The target was a bacterial protein of the N-acetyltransferase family. Its binding site combined the exposed face of a helix with a group of neighboring loops.

Target sequence: MSAGPVIRCREDHLEAIRAIYNDAILHTTALYEYEPRSDETIHAWWRAKQQAGYPVLGVERADGTLAGFASWGPFRPFPAFKYSVEHSVYVAADSRGEGIGRRLLEAIVAEALRHEIHLLVGAIDATNAASLALHRALGFEHAGTIRGAGFKFGRWLDLEFWQRALPTPARPVDG

Starting minibinder, 63 residues: MKDPVYNFKNPDQAKDFLKNLLIAKFGQKEDDAKDEGSKFVEKALKKGMSLRSIAYKFQAEIQ

Computed backbone of the complex, before any changes:
């Protein structure tokens, strides 16, 4: 009742997206950055997503606030990896435990199929049991753990990679 | 669509994309980001690179 369907985000969601991003940057290991994003950098991020053709999906609450969003970008910036993307899912702090993350990750998988993506890769802090369990539940496989890769909050961070291969594209090509 | 990304119609679209990447990633001032992105695209086009290849190469270099 409190949350609507998964939708494509609009530019008027950017204030909420910035707030969700900055909460993750400042208070969690879901993002491996130290500095909060400004209004200018979040708008540039949005324009770059649109220009690259990367989706930004979200869930609104009944009152119009954004409960969470998800997107992807390149797994690595080389043309041989054009069928591989690194996805991310972010849920607003006051919306956790309501299944929003699952709905967003399901929608990301469906969107990846429509975009002819072959591989989804998630990079997840090894201590994030909820995200690890969610990815496992949605058919992702553990691909590897890189220990001590990050440093944040005064501690070394272990990074787990989880992947899901899709049956698309039907006819992949070089180039 | 066979390629899921970087379907630029002309050099100006690629220049604008590179500009937005620099602003988003490094917080550069718009005029500086525009200048850097445009110079990169123009140089790469003189070498015969496609707009799509330019986008990949730029992202790899600013990584």
């Amino acid at each position: 009742m409190s949350a609507g369907p998964v939708i494509r985000c609009r530019e008027d969601h950017l204030e909420a997206i910035r707030a969700i991003y900055n909460d993750a940057i400042l208070h969690t290991t879901a993002l491996y950055e130290y500095e909060p994003r400004s209004d200018e950098t979040i708008h540039a991020w949005w324009r770059a997503k649109q220009q690259a053709g990367y989706p930004v999906l979200g869930v609104e609450r009944a009152d119009g606030t954004l409960a969470g969003f998800a997107s992807w970008g390149p797994f690595r910036p080389f043309p041989a990896f054009k069928y591989s993307v690194e996805h991310s899912v972010y849920v607003a702090a006051d919306s956790r435990g309501e299944g929003i993350g699952r709905r967003l990750l399901e929608a990301i998988v469906a969107e990846a199929l429509r975009h002819e993506i072959h591989l989804l890769v998630g990079a997840i802090d090894a201590t994030n049991a909820a995200s690890l369990a969610l990815h496992r539940a949605l058919g992702f496989e553990h691909a590897g753990t890189i220990r001590g890769a990050g440093f944040k909050f005064g501690r070394w961070l272990d990074l787990e990679f989880w992947q899901r291969a899709l049956p698309t594209p039907a006819r992949p090509v070089d180039g | 669509m066979k390629d899921p990304v970087y379907n630029f119609k002309n050099p100006d679209q690629a220049k604008d994309f590179l500009k937005n990447l620099l602003i988003a990633k490094f917080g550069q001032k718009e005029d500086d980001a525009k200048d850097e992105g445009s110079k990169f695209v123009e140089k790469a086009l003189k070498k015969g690179m496609s707009l799509r290849s330019i986008a990949y190469k730029f992202q790899a270099e600013i990584q």

All structures and binding outcomes described here were computed from models of the complex, not measured.

In the starting model, binder helix 1 laid D16, F17, N20, I23 and A24 along the target helix from E40 to A52. Binder helix 3 covered the target's P77, F78 and P79 with Y56, Q59 and A60, while the binder's N-terminal loop reached target Y54 and I117. Each variant was made from, and compared with, the best design up to that point, called the parent. All edits were to the binder.

## Variant 1

D3E + D16E was predicted to weaken binding greatly. In the parent, D3 grazed target K82, and D16 in helix 1 formed a hydrogen bond with target Q51. Both edits kept the charge and added only a methylene group, yet no reliable complex emerged. The extra length may have spoiled the hydrogen-bond geometry, although neither edit was tested alone.

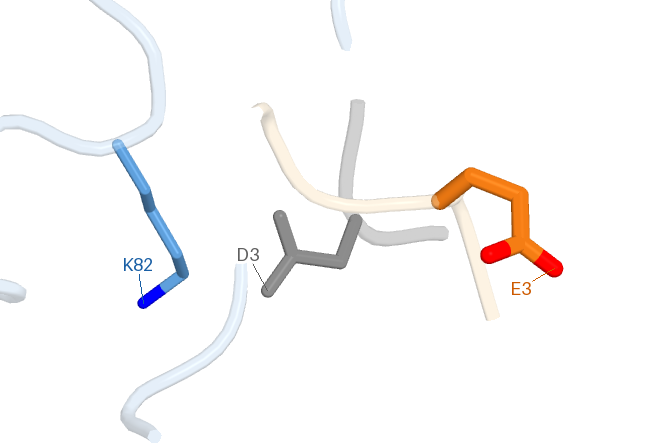
D3E beside target K82, with the old side chain in gray, the new one in orange and the target in blue. Each close-up shows one of several predicted models, with close polar atoms joined by dashes; some don't hold up in repeat predictions, and the text doesn't count them.

## Variant 2

F17V + I23Q ranked far lower than the parent. Both positions lay in helix 1, where F17 had rested against target A48, Q51 and A52, and I23 against target E40 and A44. The variant could not be placed with confidence. Valine has much less reach than phenylalanine, and glutamine is more polar than isoleucine, so the pair probably left the target's alanines poorly covered.

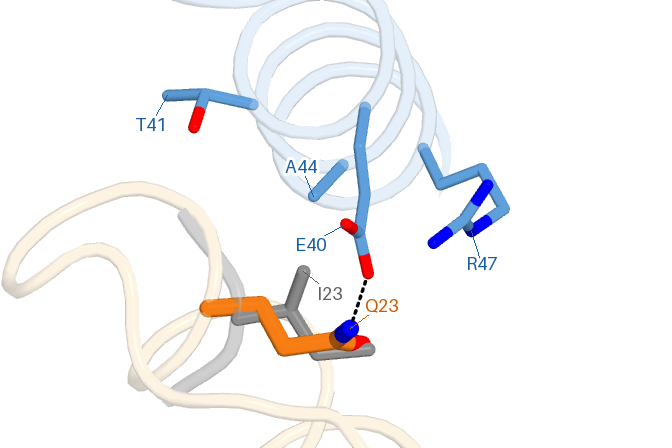
I23Q with target E40, T41, A44 and R47.

## Variant 3

F17I + Q59F was computed to be strongly unfavorable. The parent's F17 covered target A48, Q51 and A52, and its Q59 in helix 3 lay against target P77. No dependable binding mode was found after the edits. Isoleucine is hydrophobic but may have been a poor substitute for a flat ring, and the added bulk at position 59 could also have contributed.

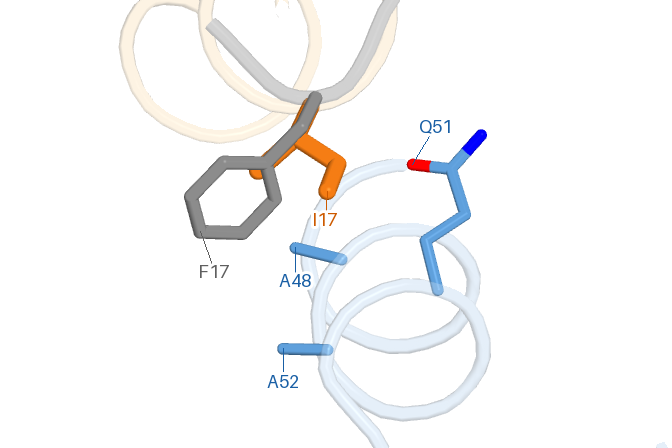
F17I facing target A48, Q51 and A52.

## Variant 4

E30S + Q63L was predicted to strengthen binding and became the parent. E30 in helix 2 had brushed target E40, and the C-terminal Q63 had rested on target P77. Neither replacement made a steady contact. Elsewhere, binder Y6 gained packing against target Y54, while binder P4 lost its packing on target I117. Removing a negative charge near target E40 may have eased repulsion, but the contacts offered no firm explanation.

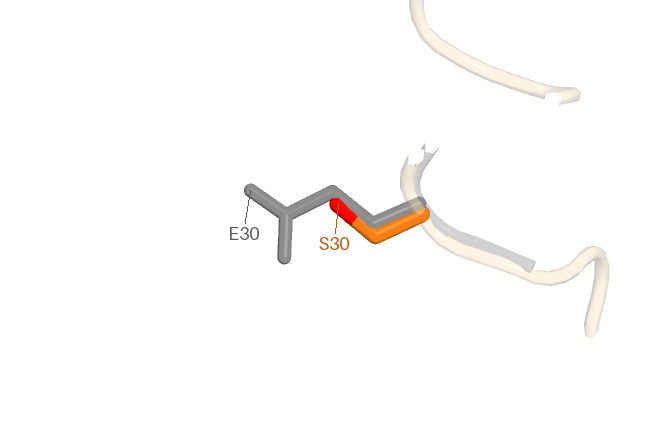
E30S, with no target residue near enough to be drawn.

## Variant 5

The combination N20D + Y56Q ranked far lower. N20 in helix 1 had fitted against target A44, R47 and A48 and formed hydrogen bonds with R47 and Q51. Y56 in helix 3 had spanned target P77, F78 and P79. The new complex was too uncertain to interpret. Aspartate lacks the hydrogen-bond donor of asparagine's amide, and glutamine lacks the aromatic face that suits proline rings, so either loss could have mattered.

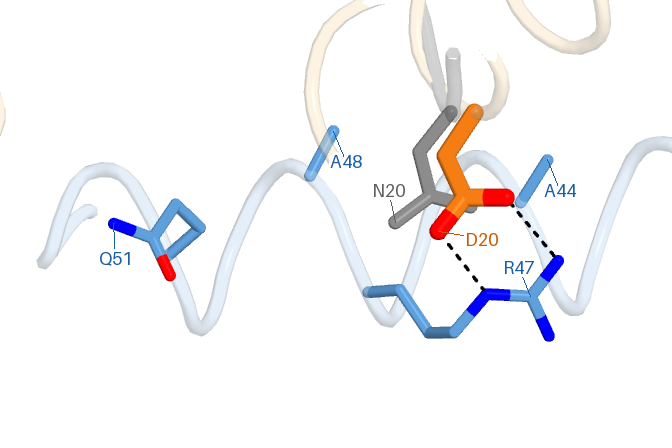
N20D among target A44, R47, A48 and Q51.

## Variant 6

V5F + Q13E was computed to be unfavorable. In the N-terminal loop, V5 had packed only against target Y54, whereas F5 also reached target A52, G53, W72 and I117. Position 13 in helix 1 kept its marginal contact with target Q51, but binder N20 lost its hydrogen bond to target R47. The ring may have shifted the binder, or the new charge may have been costly. Broader contact did not bring a higher rank.

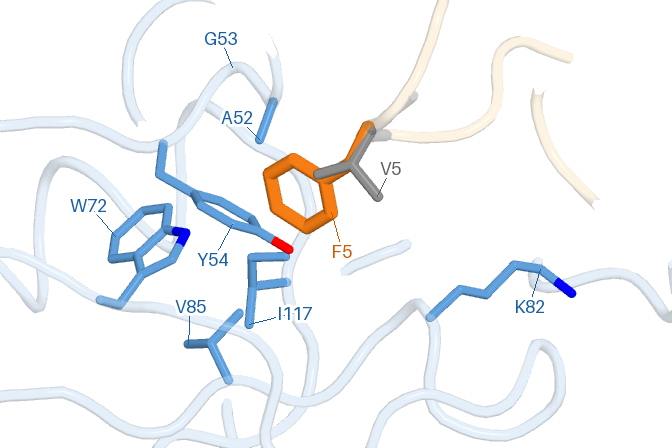
V5F with target A52, G53, Y54, W72, K82, V85 and I117.

## Variant 7

F8L + F17L was predicted to weaken binding markedly. Loop position 8 skimmed target Q51 before and after. L17 kept the contacts with target A48 and Q51 but no longer reached A52. Binder Y6 lost both its hydrogen bond and its packing with target Y54, although binder P4 regained target I117. This suggested that one or both phenylalanine rings helped to seat the N-terminal loop.

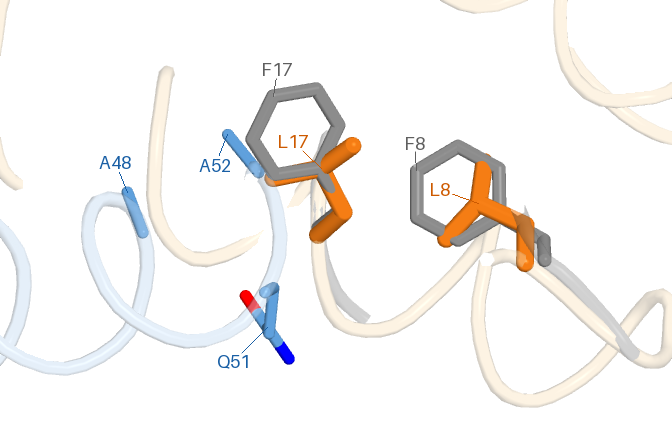
F17L and F8L near target A48, Q51 and A52.

## Variant 8

P4K + F17Y ranked about level with the parent, which was retained. The loop residue P4 had leaned on target K82, whereas K4, which shared that residue's charge, made no lasting contact. Y17 preserved the packing against target A48, Q51 and A52. The site therefore appeared to accept an added hydroxyl at position 17 when the aromatic ring remained.

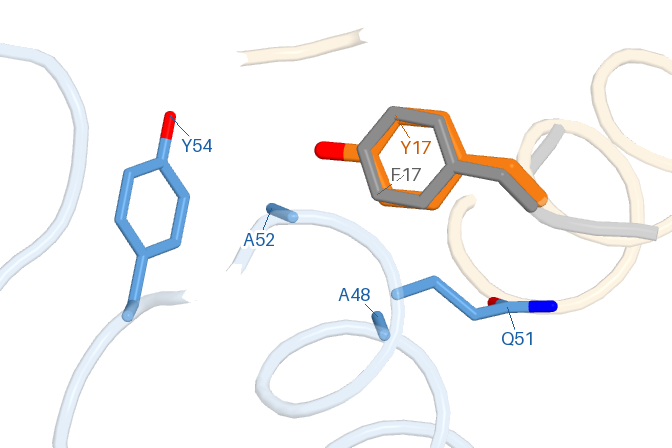
F17Y with target A48, Q51, A52 and Y54.

## Variant 9

For Y6F + F17Q, the computed effect was highly unfavorable. Y6 had packed against target A52 and Y54 and formed a hydrogen bond with Y54, while F17 had covered target A48, Q51 and A52. The edits removed the hydroxyl from one position and the ring from the other, and no credible bound arrangement remained. Two adjoining anchors were probably disturbed together, so the value of the hydroxyl alone was unresolved.

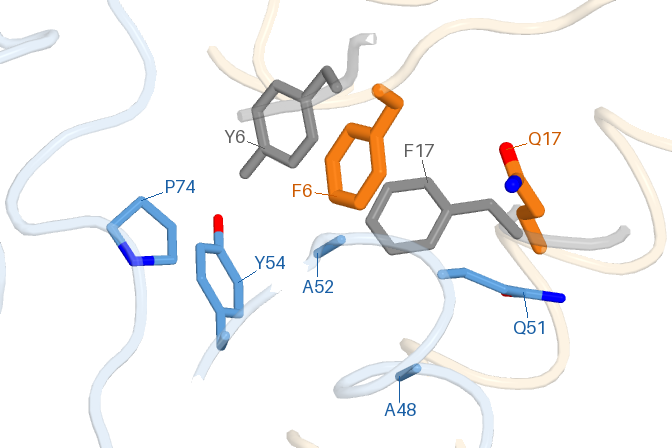
F17Q and Y6F with target A48, Q51, A52, Y54 and P74.

## Variant 10

V5Y + N20F ranked much lower than the parent. V5 had touched target Y54, and N20 had sat close against the target helix, hydrogen-bonded to R47 and Q51. The variant had no well-defined position on the target. A phenyl ring cannot make those bonds and may have been too large for the space, while tyrosine added further bulk to the loop.

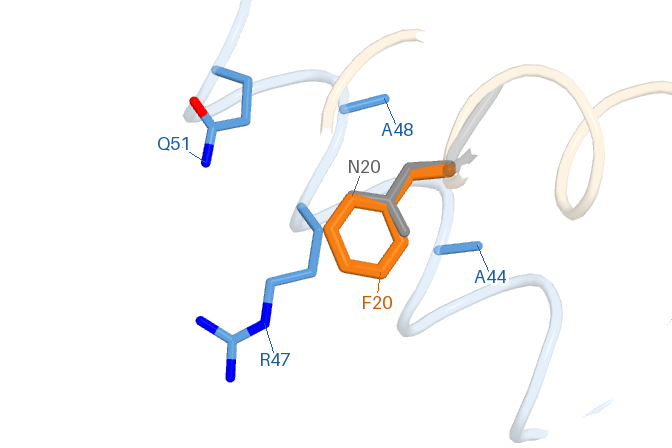
N20F against target A44, R47, A48 and Q51.

## Variant 11

N20I + R52Q was predicted to weaken binding severely. In the parent, N20 formed hydrogen bonds with target R47 and Q51, and R52 in helix 3 formed one with the backbone of target G175. New contacts could not be assigned reliably. Isoleucine is close to asparagine in size but nonpolar, and glutamine is shorter than arginine, so polar links were plausibly lost from both helices.

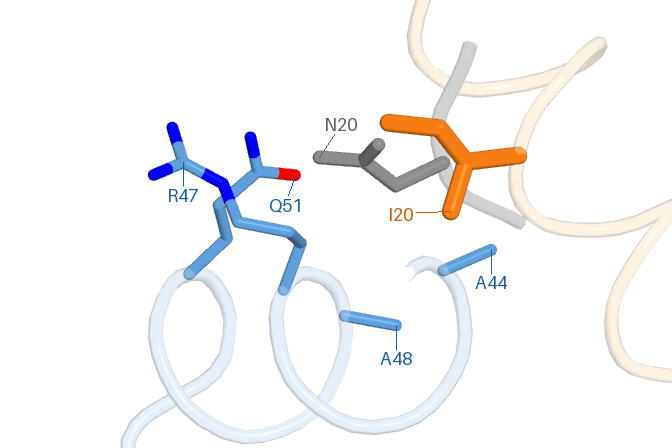
N20I with target A44, R47, A48 and Q51.

## Variant 12

V5A + S53D was computed to be favorable, and both edits were carried forward. A5 packed against target Y54 as valine had, and binder Y6 gained a backbone-to-backbone hydrogen bond with target A52. In helix 3, S53 had made no steady contact, whereas D53 lightly touched target P79. The smaller residue at position 5 may have let the loop settle closer, although its share of the gain was not isolated.

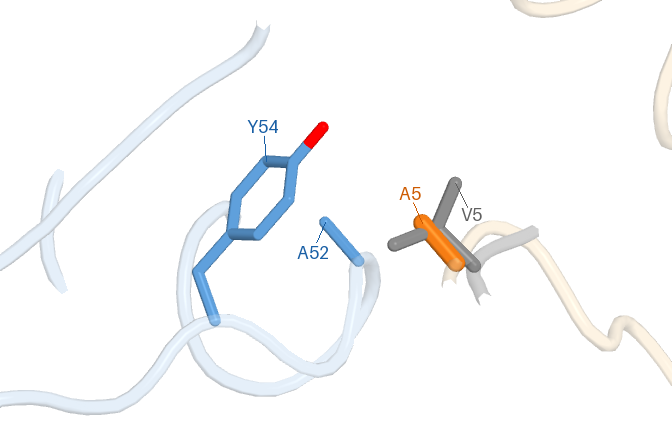
V5A beside target A52 and Y54.

## Variant 13

M1S + L63Q ranked higher and became the new parent. Neither terminal residue had been in steady contact with the target. S1 now grazed target V173, and the restored Q63 again lay against target P77, while binder I23 lost its packing on target E40. Better-placed chain ends may have helped. However, the opposite edit at position 63 had also accompanied a gain in variant 4, so no preference for glutamine was established.

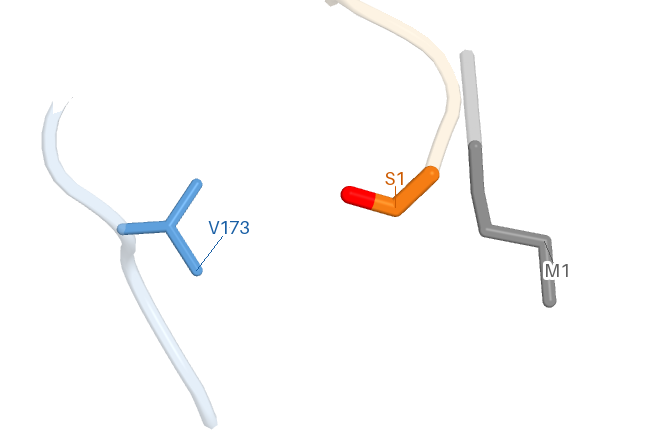
M1S near target V173.

## Variant 14

D3G + D53E was predicted to weaken binding. D3 had lightly touched target K82 and G175, whereas G3 brushed K82 and Y83. E53 lost the slight contact that D53 had made with target P79. The backbone of binder S1 gained a hydrogen bond to target Y83, but binder P4 no longer packed against target K82 and Y83. Glycine's flexibility may have let the loop rearrange at a net cost.

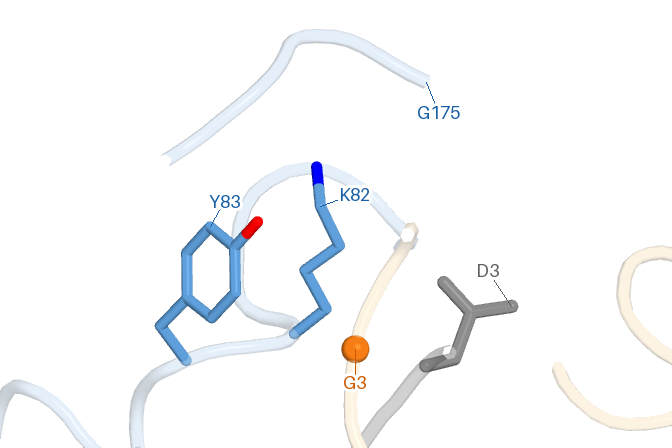
D3G with target K82, Y83 and G175.

## Variant 15

A5V + D53S, which reversed the edits of variant 12, ranked lower. V5 still lay against target Y54, but S53 lost the light contact with target P79. Binder P4 gave up its packing on target K82 and Y83, while binder I23 regained target E40. The result again favored A5 and D53 as a pair, possibly through the seating of the N-terminal loop.

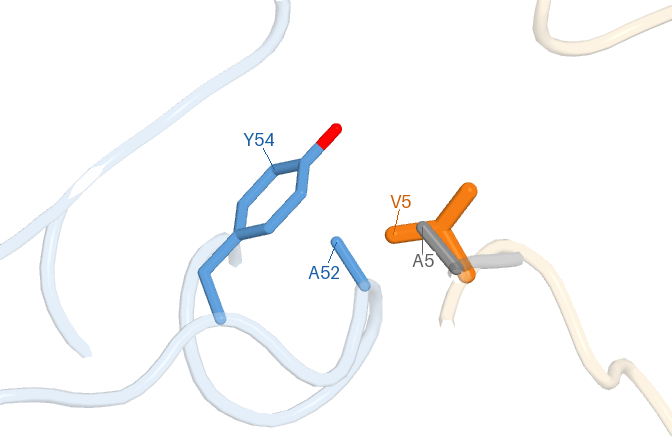
A5V next to target A52 and Y54.

## Variant 16

A5F + Q59M was computed to be unfavorable. Where A5 had met only target Y54, F5 also reached target A52, G53, W72, V85 and I117. M59 rested on target P77 as glutamine had. Binder D3 and I23 gained packing on target K82 and E40, respectively, and binder R52 was no longer near the like charge of target K82. Against these apparent gains, binder P4 lost its packing on target K82 and Y83. As in variant 6, the ring may have won its contacts by displacing more useful ones.

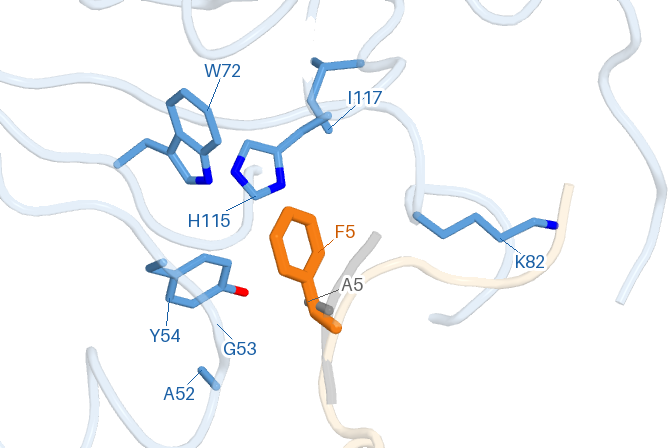
A5F with target A52, G53, Y54, W72, K82, H115 and I117.

## Variant 17

With F17V + Y56A, binding was predicted to weaken sharply. F17 had covered target A48, Q51 and A52, and Y56 had covered target P77, F78 and P79. Without these rings the binder could not be positioned reliably. The much smaller side chains probably left gaps beneath both helix 1 and helix 3.

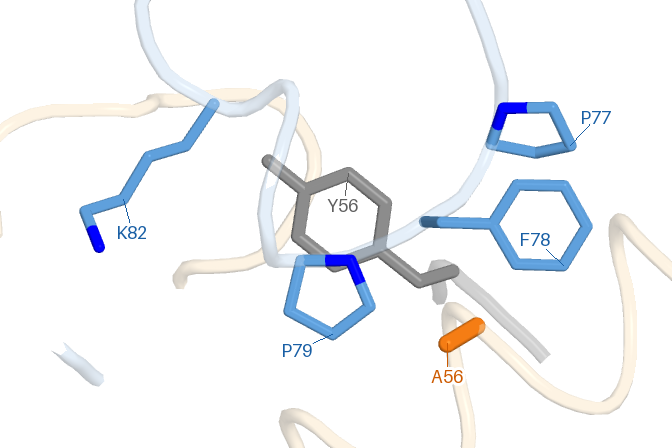
Y56A facing target P77, F78, P79 and K82.

## Variant 18

A5V + Q28M ranked lower than the parent. Position 5 stayed against target Y54, loop position 28 made no steady target contact as either residue, and binder I23 regained packing on target E40. These contacts did not explain the decline. It agreed with variants 12 and 15 in suggesting a preference for alanine over valine, although an effect of M28 on the binder's own fold was not excluded.

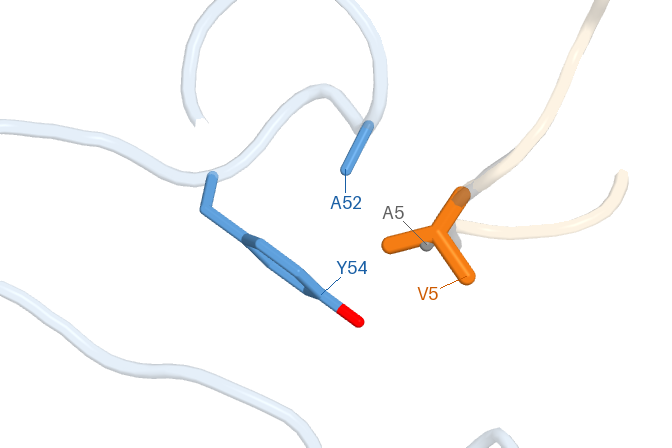
A5V with target A52 and Y54.

## Final design and predicted preferences

Variant 13 was the best design overall. It ranked far higher than the start, had a confidently predicted interface, and carried the net edits M1S + V5A + E30S + S53D.

Final sequence: SKDPAYNFKNPDQAKDFLKNLLIAKFGQKSDDAKDEGSKFVEKALKKGMSLRDIAYKFQAEIQ

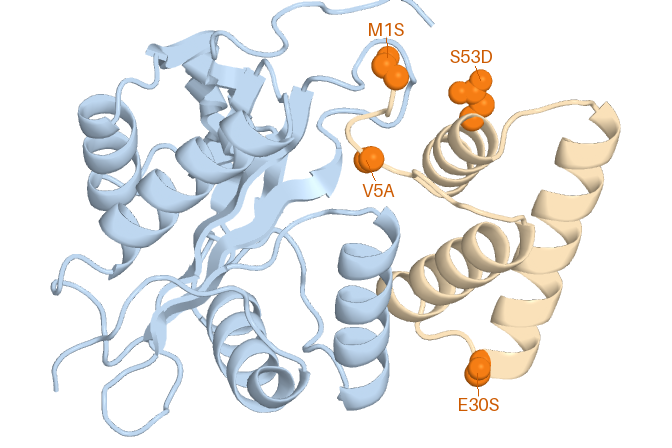
The final complex, with the target in pale blue, the binder in pale orange and the side chains that differ from the start as orange spheres.

Because edits came in pairs, preferences at single positions remained inferences. The predictions most consistently favored an aromatic ring at binder position 17, over target A48, Q51 and A52. Tyrosine was tolerated in place of phenylalanine, whereas every variant with valine, isoleucine, leucine or glutamine there ranked far lower. They also favored the compact amide of N20, hydrogen-bonded to target Q51, and the ring of Y56 across target P77, F78 and P79. Binder I23 and A24 supplied nonpolar cover around target A44, and binder R52 reached the backbone of target G175.

In the N-terminal loop, the predictions favored a small alanine at position 5, with binder Y6 hydrogen-bonded to target A52 and Y54. Serine at positions 1 and 30 and aspartate at 53 accompanied gains at the periphery. The models argued against removing the rings at 17 or 56, placing acidic or hydrophobic residues at 20, and enlarging position 5, even when the larger side chain touched more of the target.